Designing a nanobody against a tetratricopeptide repeat protein

Target, a tetratricopeptide repeat protein: MPANEREGTLKSLAGEAEQLAEQHSDEADVLVWQGIILASYARERGGLGALGTAGDARDALEKAIEIDPQGLNGSAYVTLGALYDRAPGRPLGFGNSDTAERMFQRALEIRPDGIDVNYYYAAFLKEEGNKQAAREHALRAVNGTARDNRQASDEALRRDAEALHNQL

Starting nanobody binder, numbered sequentially along the chain: EVQLVESGGGLVKPGGSLRLSCAASGFIISNVPTAWFRQAPGKEREFVSKIRESGTTRYADSVKGRFTISRDNAKNSLYLQMNSLRAEDTAVYYCARKDNGGFSRTYIWGQGTLVTVSS

Here is the predicted structure of the unmutated complex.
Amino acid sequence: MPANEREGTLKSLAGEAEQLAEQHSDEADVLVWQGIILASYARERGGLGALGTAGDARDALEKAIEIDPQGLNGSAYVTLGALYDRAPGRPLGFGNSDTAERMFQRALEIRPDGIDVNYYYAAFLKEEGNKQAAREHALRAVNGTARDNRQASDEALRRDAEALHNQL
Amino acid sequence: EVQLVESGGGLVKPGGSLRLSCAASGFIISNVPTAWFRQAPGKEREFVSKIRESGTTRYADSVKGRFTISRDNAKNSLYLQMNSLRAEDTAVYYCARKDNGGFSRTYIWGQGTLVTVSS
């Protein structure tokens, strides 16, 4: 799928997710999905608009974990970790490496062998300069078991983890 | 303009000490993670130590207990105290800051300062 079609599709999904979350504002799982979709849209969008969209994703996810600390079986923490890792730092944005690590550690407590959590934490560790730890978590992602309800996305992340592991 | 200027490198005997400094300009040093990396001849640049926004520190296993990273926010400067130096610590040492502009994962690097540990 071409990048401009991916962006358009994600923009539409983000609008639908926002409407659903307004209707179900006390349902943590709905807010987690809103946050995941918004984070994906921010990655495709880029620029200053991406920062605003990323902040909206963060806000939805943080509200979700206040309601349910499991955060959709750790998915909220994986996504928050990636947002805090990749967003610009102060004063431009909200990025923060200490917060990113806390989110990834919470995700690891919930799903220590998850493909998603280990891939994103490995990417974080590589950026931190912790090459050996990054390699270990990348390998754990490569060897992980795809979730039944997320097989396509987890298999894509496994391929990303394989590529990351080969670079380390 | 963001700039990082390292100083304090030199020749030292095994077991000796050196203190590296990095003067930062164009940004507030406590707003982003900053780090020391090093590159020995013929090797890839490798992580040495990092200090995060909060002041939390991390070290490569090879330098734990011997090296201490610190910063002085009033002087906007990063430091690396290197004790019990070994021949394998010989490298060009780089000061770096995380650059998250545009959601890309890059570092802004200083010019480097040479540390030679030799009899």

All structures and binding changes here are computed predictions, not experimental observations.

Round 1. True or false: taking the starting design as the parent, changing binder threonine 56 to leucine and glycine 101 to leucine favors binding? Prediction: True. In CDR3, Gly101 has no steady partner, whereas Leu101 rests against target Leu48. Binder position 56 only grazes target Asp98, before and after. Binder Asn100 gains a hydrogen bond to the backbone of target Asp85 and shifts its packing from target Pro88 to Arg86. The new hydrophobic contact may explain the gain, but neither replacement is tested alone. This variant becomes the parent.

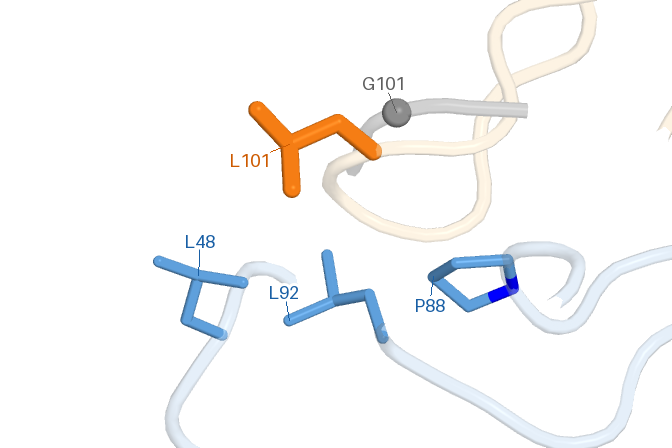
Binder glycine 101 to leucine, with the old residue in gray, the new in orange, and target Leu48, Pro88 and Leu92 in blue. Here and below, any dashes link polar atoms that lie close in one sampled model; the text goes by what most predictions agree on, which may be fewer bonds.

Round 2. How does changing binder lysine 50 to tyrosine and asparagine 100 to isoleucine affect binding? Prediction: Negative. Tyr50 still lies against target Glu128, but a hydrogen bond takes the place of lysine's salt bridge. Ile100 adds contact with target Pro88 while giving up hydrogen bonds to the target backbone at Asp85 and Ala87. Binder Phe103 and Arg105 also lose some packing. Either replacement could be responsible, and the parent stays.

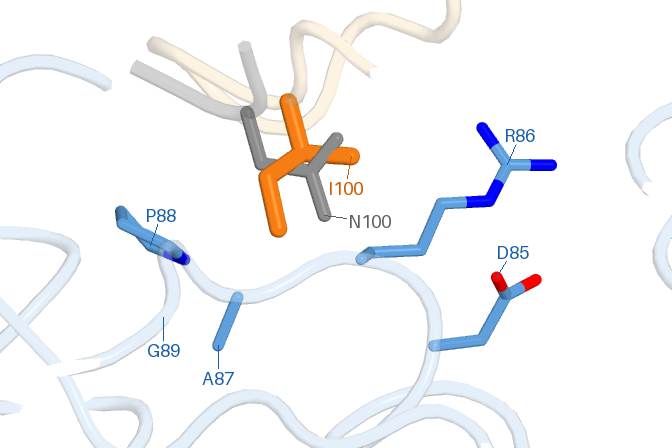
Binder asparagine 100 to isoleucine, beside the target stretch from Asp85 to Gly89.

Round 3. Does changing binder lysine 98 to arginine weaken or strengthen the association? Prediction: It does neither. At this CDR3 position, both positive side chains form a salt bridge with target Asp85 and a hydrogen bond to its backbone. Binder Arg52 loses its packing against target Asp98, but Arg98 appears to do much the same job as lysine. The parent keeps Lys98.

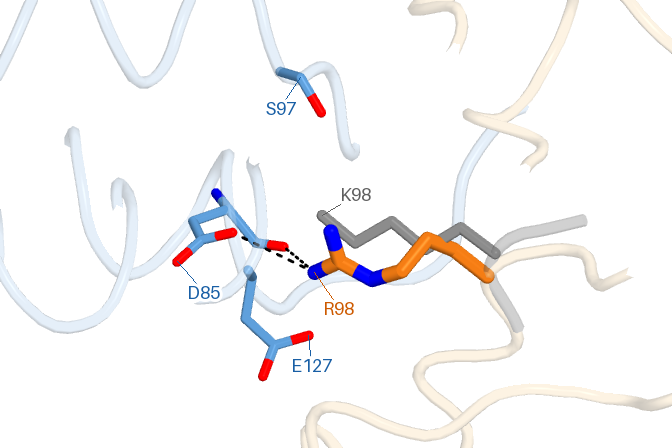
Binder lysine 98 to arginine, with target Asp85, Ser97 and Glu127.

Round 4. True or false: relative to the parent, changing binder glutamate 53 to tyrosine favors binding? Prediction: False; it strongly disfavors binding. Glu53, in CDR2, lies against target Asn96 and hydrogen-bonds to the backbone of target Ser97, despite the like charge of target Asp98 nearby. The variant cannot be placed reliably on the target, so its contacts are unknown. Perhaps the bulky ring cannot preserve that backbone bond. Glu53 stays.

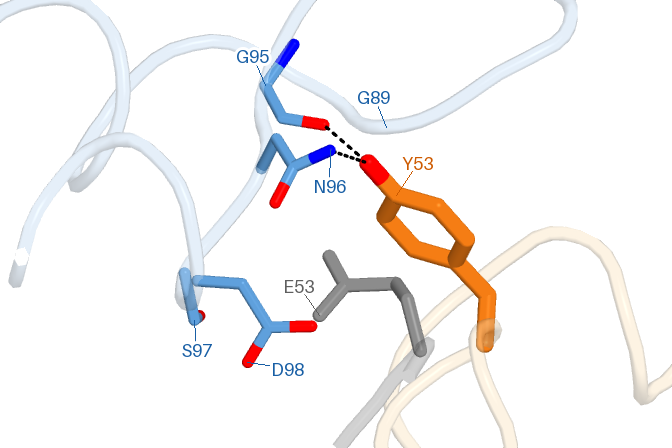
Binder glutamate 53 to tyrosine, with target Asn96, Ser97 and Asp98.

Round 5. What is the effect on binding of changing binder phenylalanine 103 to methionine? Prediction: Positive. Phe103, in CDR3, sits on a largely nonpolar patch made of target Ala50, Leu51, Ala54, Arg86, Ala87 and Pro88. Met103 keeps all of these but Pro88. Meanwhile, binder Arg105 gains packing against target Arg86, and binder Asn100 loses its bond to the backbone of target Ala87. The contacts alone do not explain the gain, though flexible methionine may fit the patch better than a rigid ring. Met103 joins the parent.

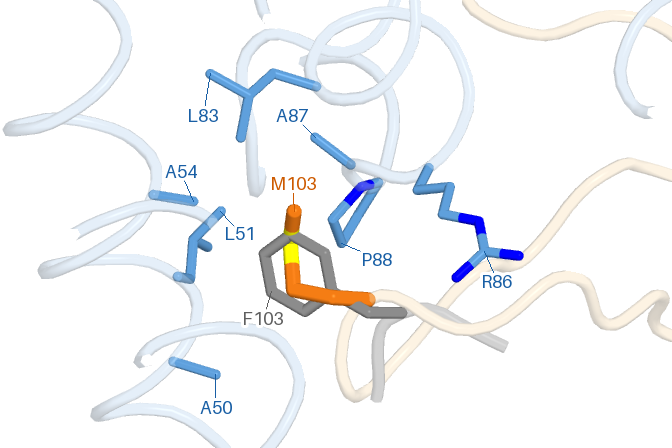
Binder phenylalanine 103 to methionine, with target Ala50, Leu51, Ala54, Arg86 and Ala87.

Round 6. Does changing binder tyrosine 107 to tryptophan weaken or strengthen the association? Prediction: It does neither. Both aromatic side chains lean on target Glu127 and hydrogen-bond to it. The larger ring finds no new partner, which may be why its extra surface brings no benefit. The replacement is not carried forward.

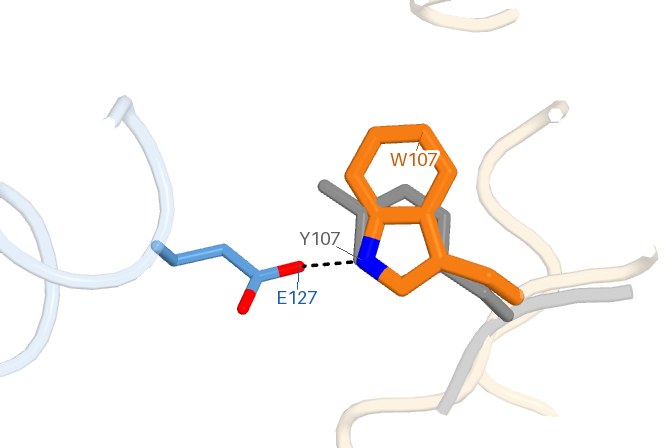
Binder tyrosine 107 to tryptophan, with target Glu127.

Round 7. True or false: changing binder arginine 52 to histidine and asparagine 100 to leucine favors binding? Prediction: False; it disfavors binding by a wide margin. In the parent, Arg52 reaches from CDR2 to form salt bridges with target Asp98, Glu101 and Glu128, while binder Asn100 hydrogen-bonds to the target backbone at Asp85 and Arg86. Histidine is shorter than arginine and mostly neutral, and leucine's side chain cannot form hydrogen bonds. Both could hurt, but the variant has no dependable modelled pose and their effects cannot be separated. Neither is kept.

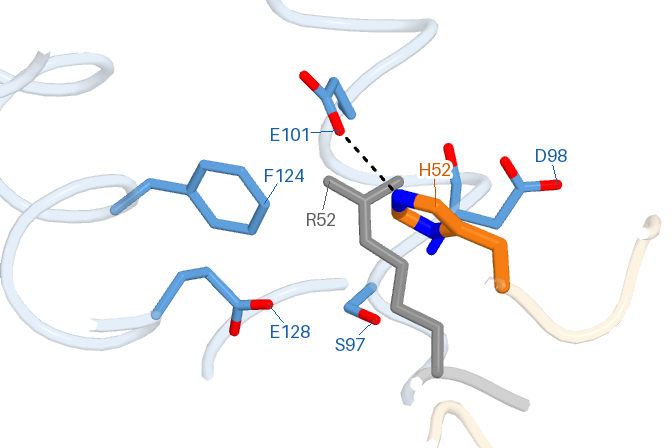
Binder arginine 52 to histidine, with target Asp98, Glu101 and Glu128.

Round 8. What is the effect on binding of changing binder lysine 98 to tyrosine and methionine 103 to aspartate? Prediction: Strongly negative. The parent's Lys98 pairs with target Asp85 and hydrogen-bonds to target Ser97, and its Met103 covers the nonpolar patch around target Leu51. How the variant would sit is uncertain. Tyrosine removes a positive charge beside an acid, and aspartate would be costly to bury among nonpolar groups, so either could account for the loss. The parent is unchanged.

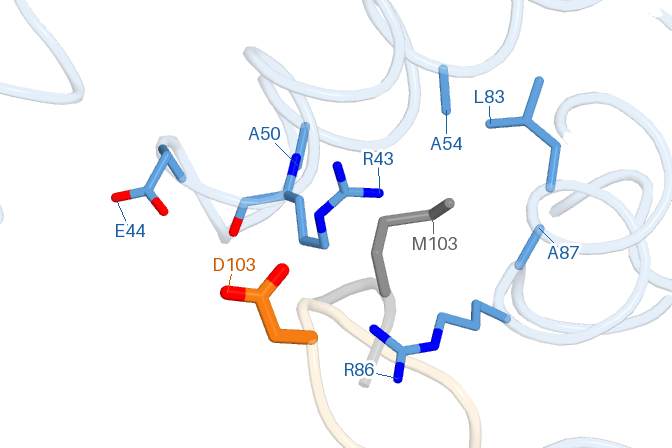
Binder methionine 103 to aspartate, laid onto the parent's pose, with target Ala50, Ala54, Leu83, Arg86 and Ala87.

Round 9. Does changing binder arginine 105 to glycine weaken or strengthen the association? Prediction: It weakens it greatly. Arg105, in CDR3, forms a salt bridge with target Asp85 and lies along target Arg86, Ala123 and Glu127. No trustworthy pose emerges for the variant, but glycine has no side chain to make such contacts and may also loosen the loop. These costs probably outweigh any relief from the like charge of target Arg86. Arg105 stays.

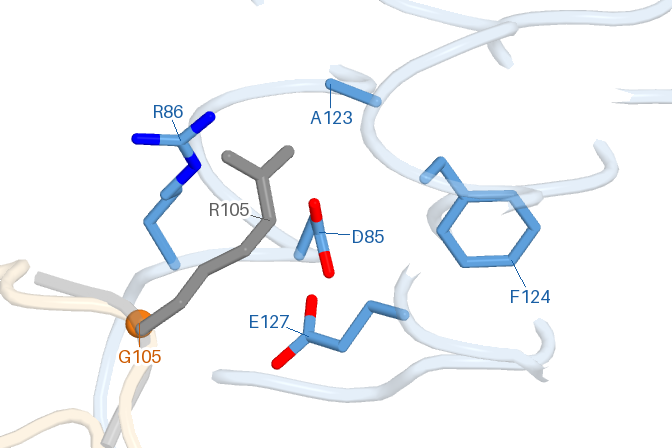
Binder arginine 105 to glycine, with target Asp85, Arg86, Ala123 and Glu127.

Round 10. True or false: changing binder glutamate 53 to asparagine favors binding? Prediction: False; it strongly disfavors binding. Asparagine removes the negative charge near target Asp98, yet, as with tyrosine, the binder's placement becomes uncertain. Bulk cannot explain both results, since asparagine is smaller than glutamate. More likely, glutamate's reach and ability to accept hydrogen bonds suit the backbone of target Ser97. The parent keeps Glu53.

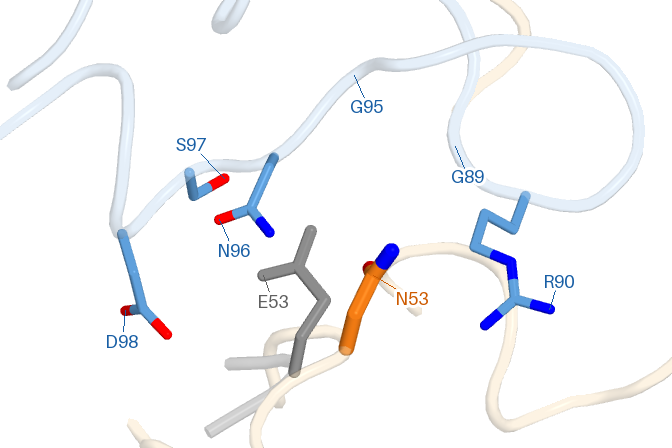
Binder glutamate 53 to asparagine, with target Arg90, Asn96, Ser97 and Asp98.

Round 11. How does changing binder lysine 50 to histidine and serine 54 to histidine affect binding? Prediction: Very negatively. In CDR2, His50 still touches target Glu128 but loses the salt bridge, while His54 keeps serine's hydrogen bonds to target Asp98. The missing bridge echoes round 2 and is a plausible cause, although the added bulk at binder position 54 cannot be ruled out. Neither replacement is kept.

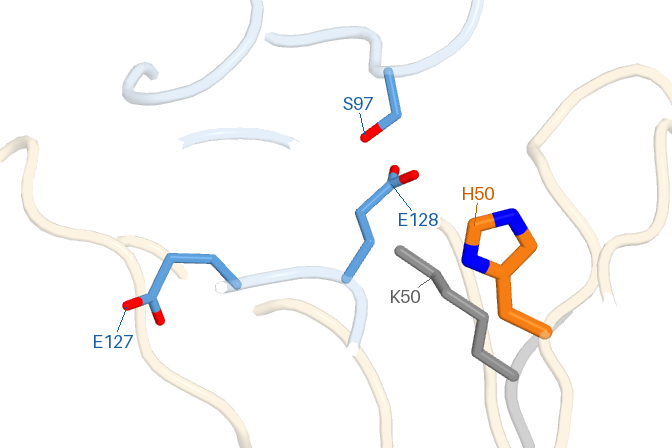
Binder lysine 50 to histidine, with target Ser97, Glu127 and Glu128.

Round 12. Does changing binder arginine 58 to leucine weaken or strengthen the association? Prediction: It strengthens it. Arg58, in CDR2, forms a salt bridge with target Glu101 in the starting design, but in the current parent it only brushes target Glu128 and Asn130. Leu58 settles against that Glu128, and binder Lys50 gains a hydrogen bond to the backbone of target Glu127. A compact nonpolar side chain seems more useful here than a poorly engaged charge. Leu58 enters the parent.

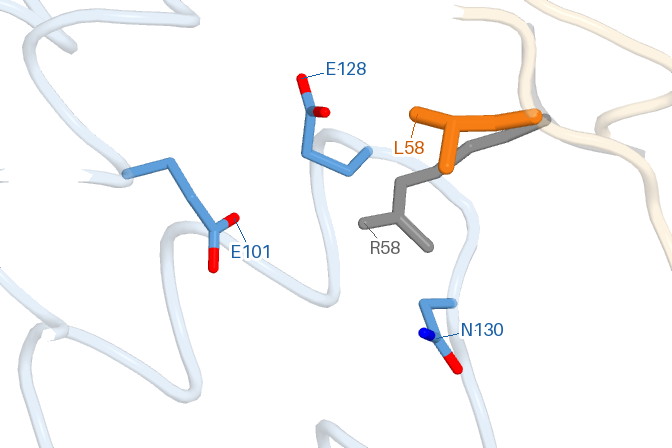
Binder arginine 58 to leucine, with target Glu101, Glu128 and Asn130.

Round 13. True or false: changing binder arginine 52 to glutamine favors binding? Prediction: False; it heavily disfavors binding. Glutamine is polar but neutral, so it cannot reproduce arginine's salt bridges to target Asp98, Glu101 and Glu128. The variant's own contacts are unresolved, but this single replacement points to Arg52 itself, probably because its charge and length suit the acidic cluster. Arg52 stays.

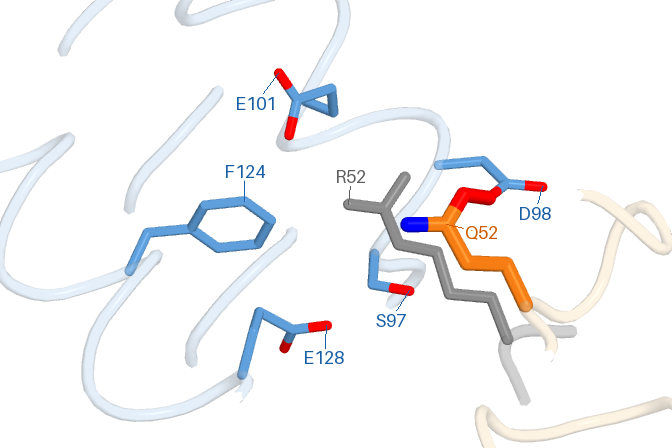
Binder arginine 52 to glutamine, with target Ser97, Asp98, Glu101 and Glu128.

Round 14. What is the effect on binding of changing binder arginine 52 to asparagine and leucine 101 to isoleucine? Prediction: Strongly negative. The variant has no reliable pose. Asparagine lacks the charge and reach that arginine offers the target's acids, while the parent's Leu101 now only skims target Pro88 and Leu92. Round 13 makes the loss of Arg52 the likelier cause, though Ile101 is not tested alone. The parent stands.

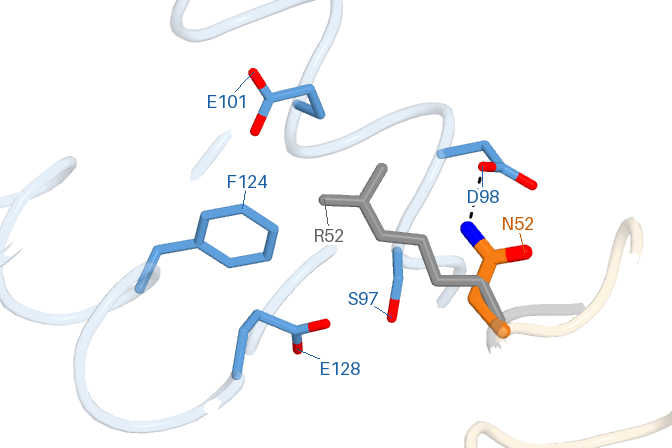
Binder arginine 52 to asparagine, with target Asp98, Glu101, Phe124 and Glu128.

Round 15. Does changing binder asparagine 31 to aspartate weaken or strengthen the association? Prediction: It does neither. In CDR1, Asp31 keeps asparagine's packing against target Arg90 and adds a salt bridge to it. Elsewhere, binder Tyr107 loses its hydrogen bond to target Glu127. The changes may cancel, or the new bridge may barely repay the cost of shedding water. The parent keeps Asn31.

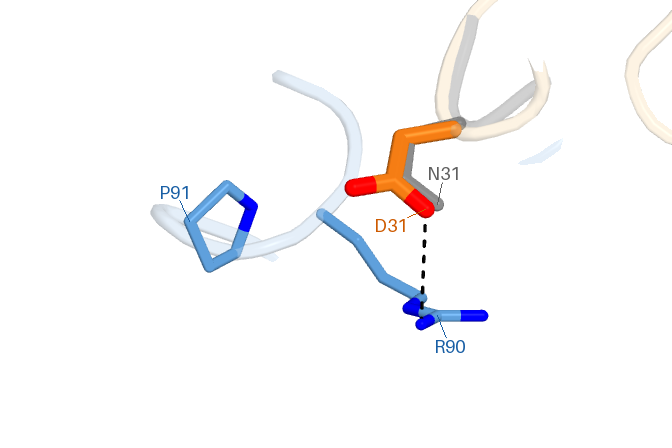
Binder asparagine 31 to aspartate, with target Arg90 and Pro91.

Round 16. True or false: changing binder serine 104 to threonine and tyrosine 107 to lysine favors binding? Prediction: True. Lys107 forms a salt bridge with target Glu127 in place of tyrosine's hydrogen bond and packing. Binder Ser104 hardly reaches target Arg86, and Thr104 has no lasting contact. Binder Lys98 also rearranges, trading its salt bridge with target Asp85 and its bond to target Ser97 for hydrogen bonds to the target backbone at Tyr84 and Ala87. The new charge pair may drive the gain, but neither replacement is isolated. Both are kept.

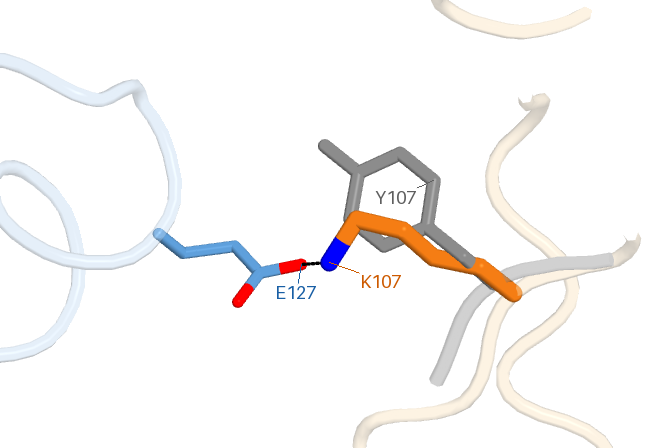
Binder tyrosine 107 to lysine, with target Glu127.

The best design overall comes from round 16. It differs from the start by Leu56, Leu58, Leu101, Met103, Thr104 and Lys107, and is predicted to bind far better.

Final binder: EVQLVESGGGLVKPGGSLRLSCAASGFIISNVPTAWFRQAPGKEREFVSKIRESGLTLYADSVKGRFTISRDNAKNSLYLQMNSLRAEDTAVYYCARKDNLGMTRTKIWGQGTLVTVSS

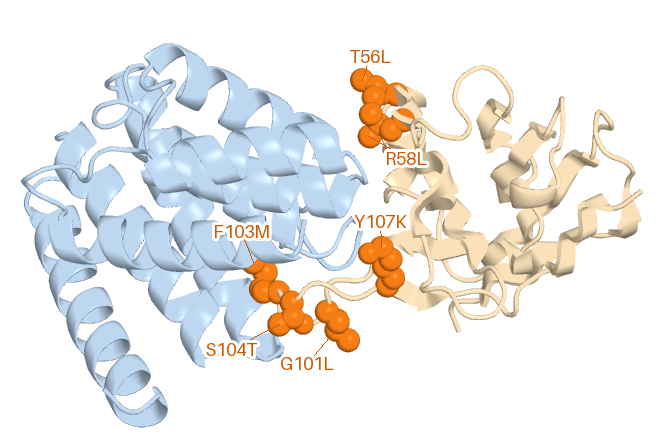
The whole final complex, with the target in pale blue, the binder in pale orange and the side chains that differ from the start as orange spheres.

What does this target want from a binder? The predictions favor long, positive side chains facing its acids: binder Arg52 at target Asp98, Glu101 and Glu128, and binder Arg105 at target Asp85. Paired replacements suggest the same for binder Lys50 at target Glu128 and binder Lys107 at target Glu127. The favored design also hydrogen-bonds to the target's backbone through binder Glu53, Lys98 and Asn100. Nonpolar side chains complete the fit, with methionine preferred at binder position 103 on the patch around target Leu51, leucine at binder position 58 and, less certainly, leucine at binder position 101.

The predictions argue against shortening and neutralizing binder Arg52 or Arg105, and against replacing binder Glu53 merely because a like charge lies nearby. More tentatively, they discourage a nonpolar side chain at binder position 100 and an acid at 103. A larger ring at binder position 107 or an extra salt bridge from position 31 brings no expected gain.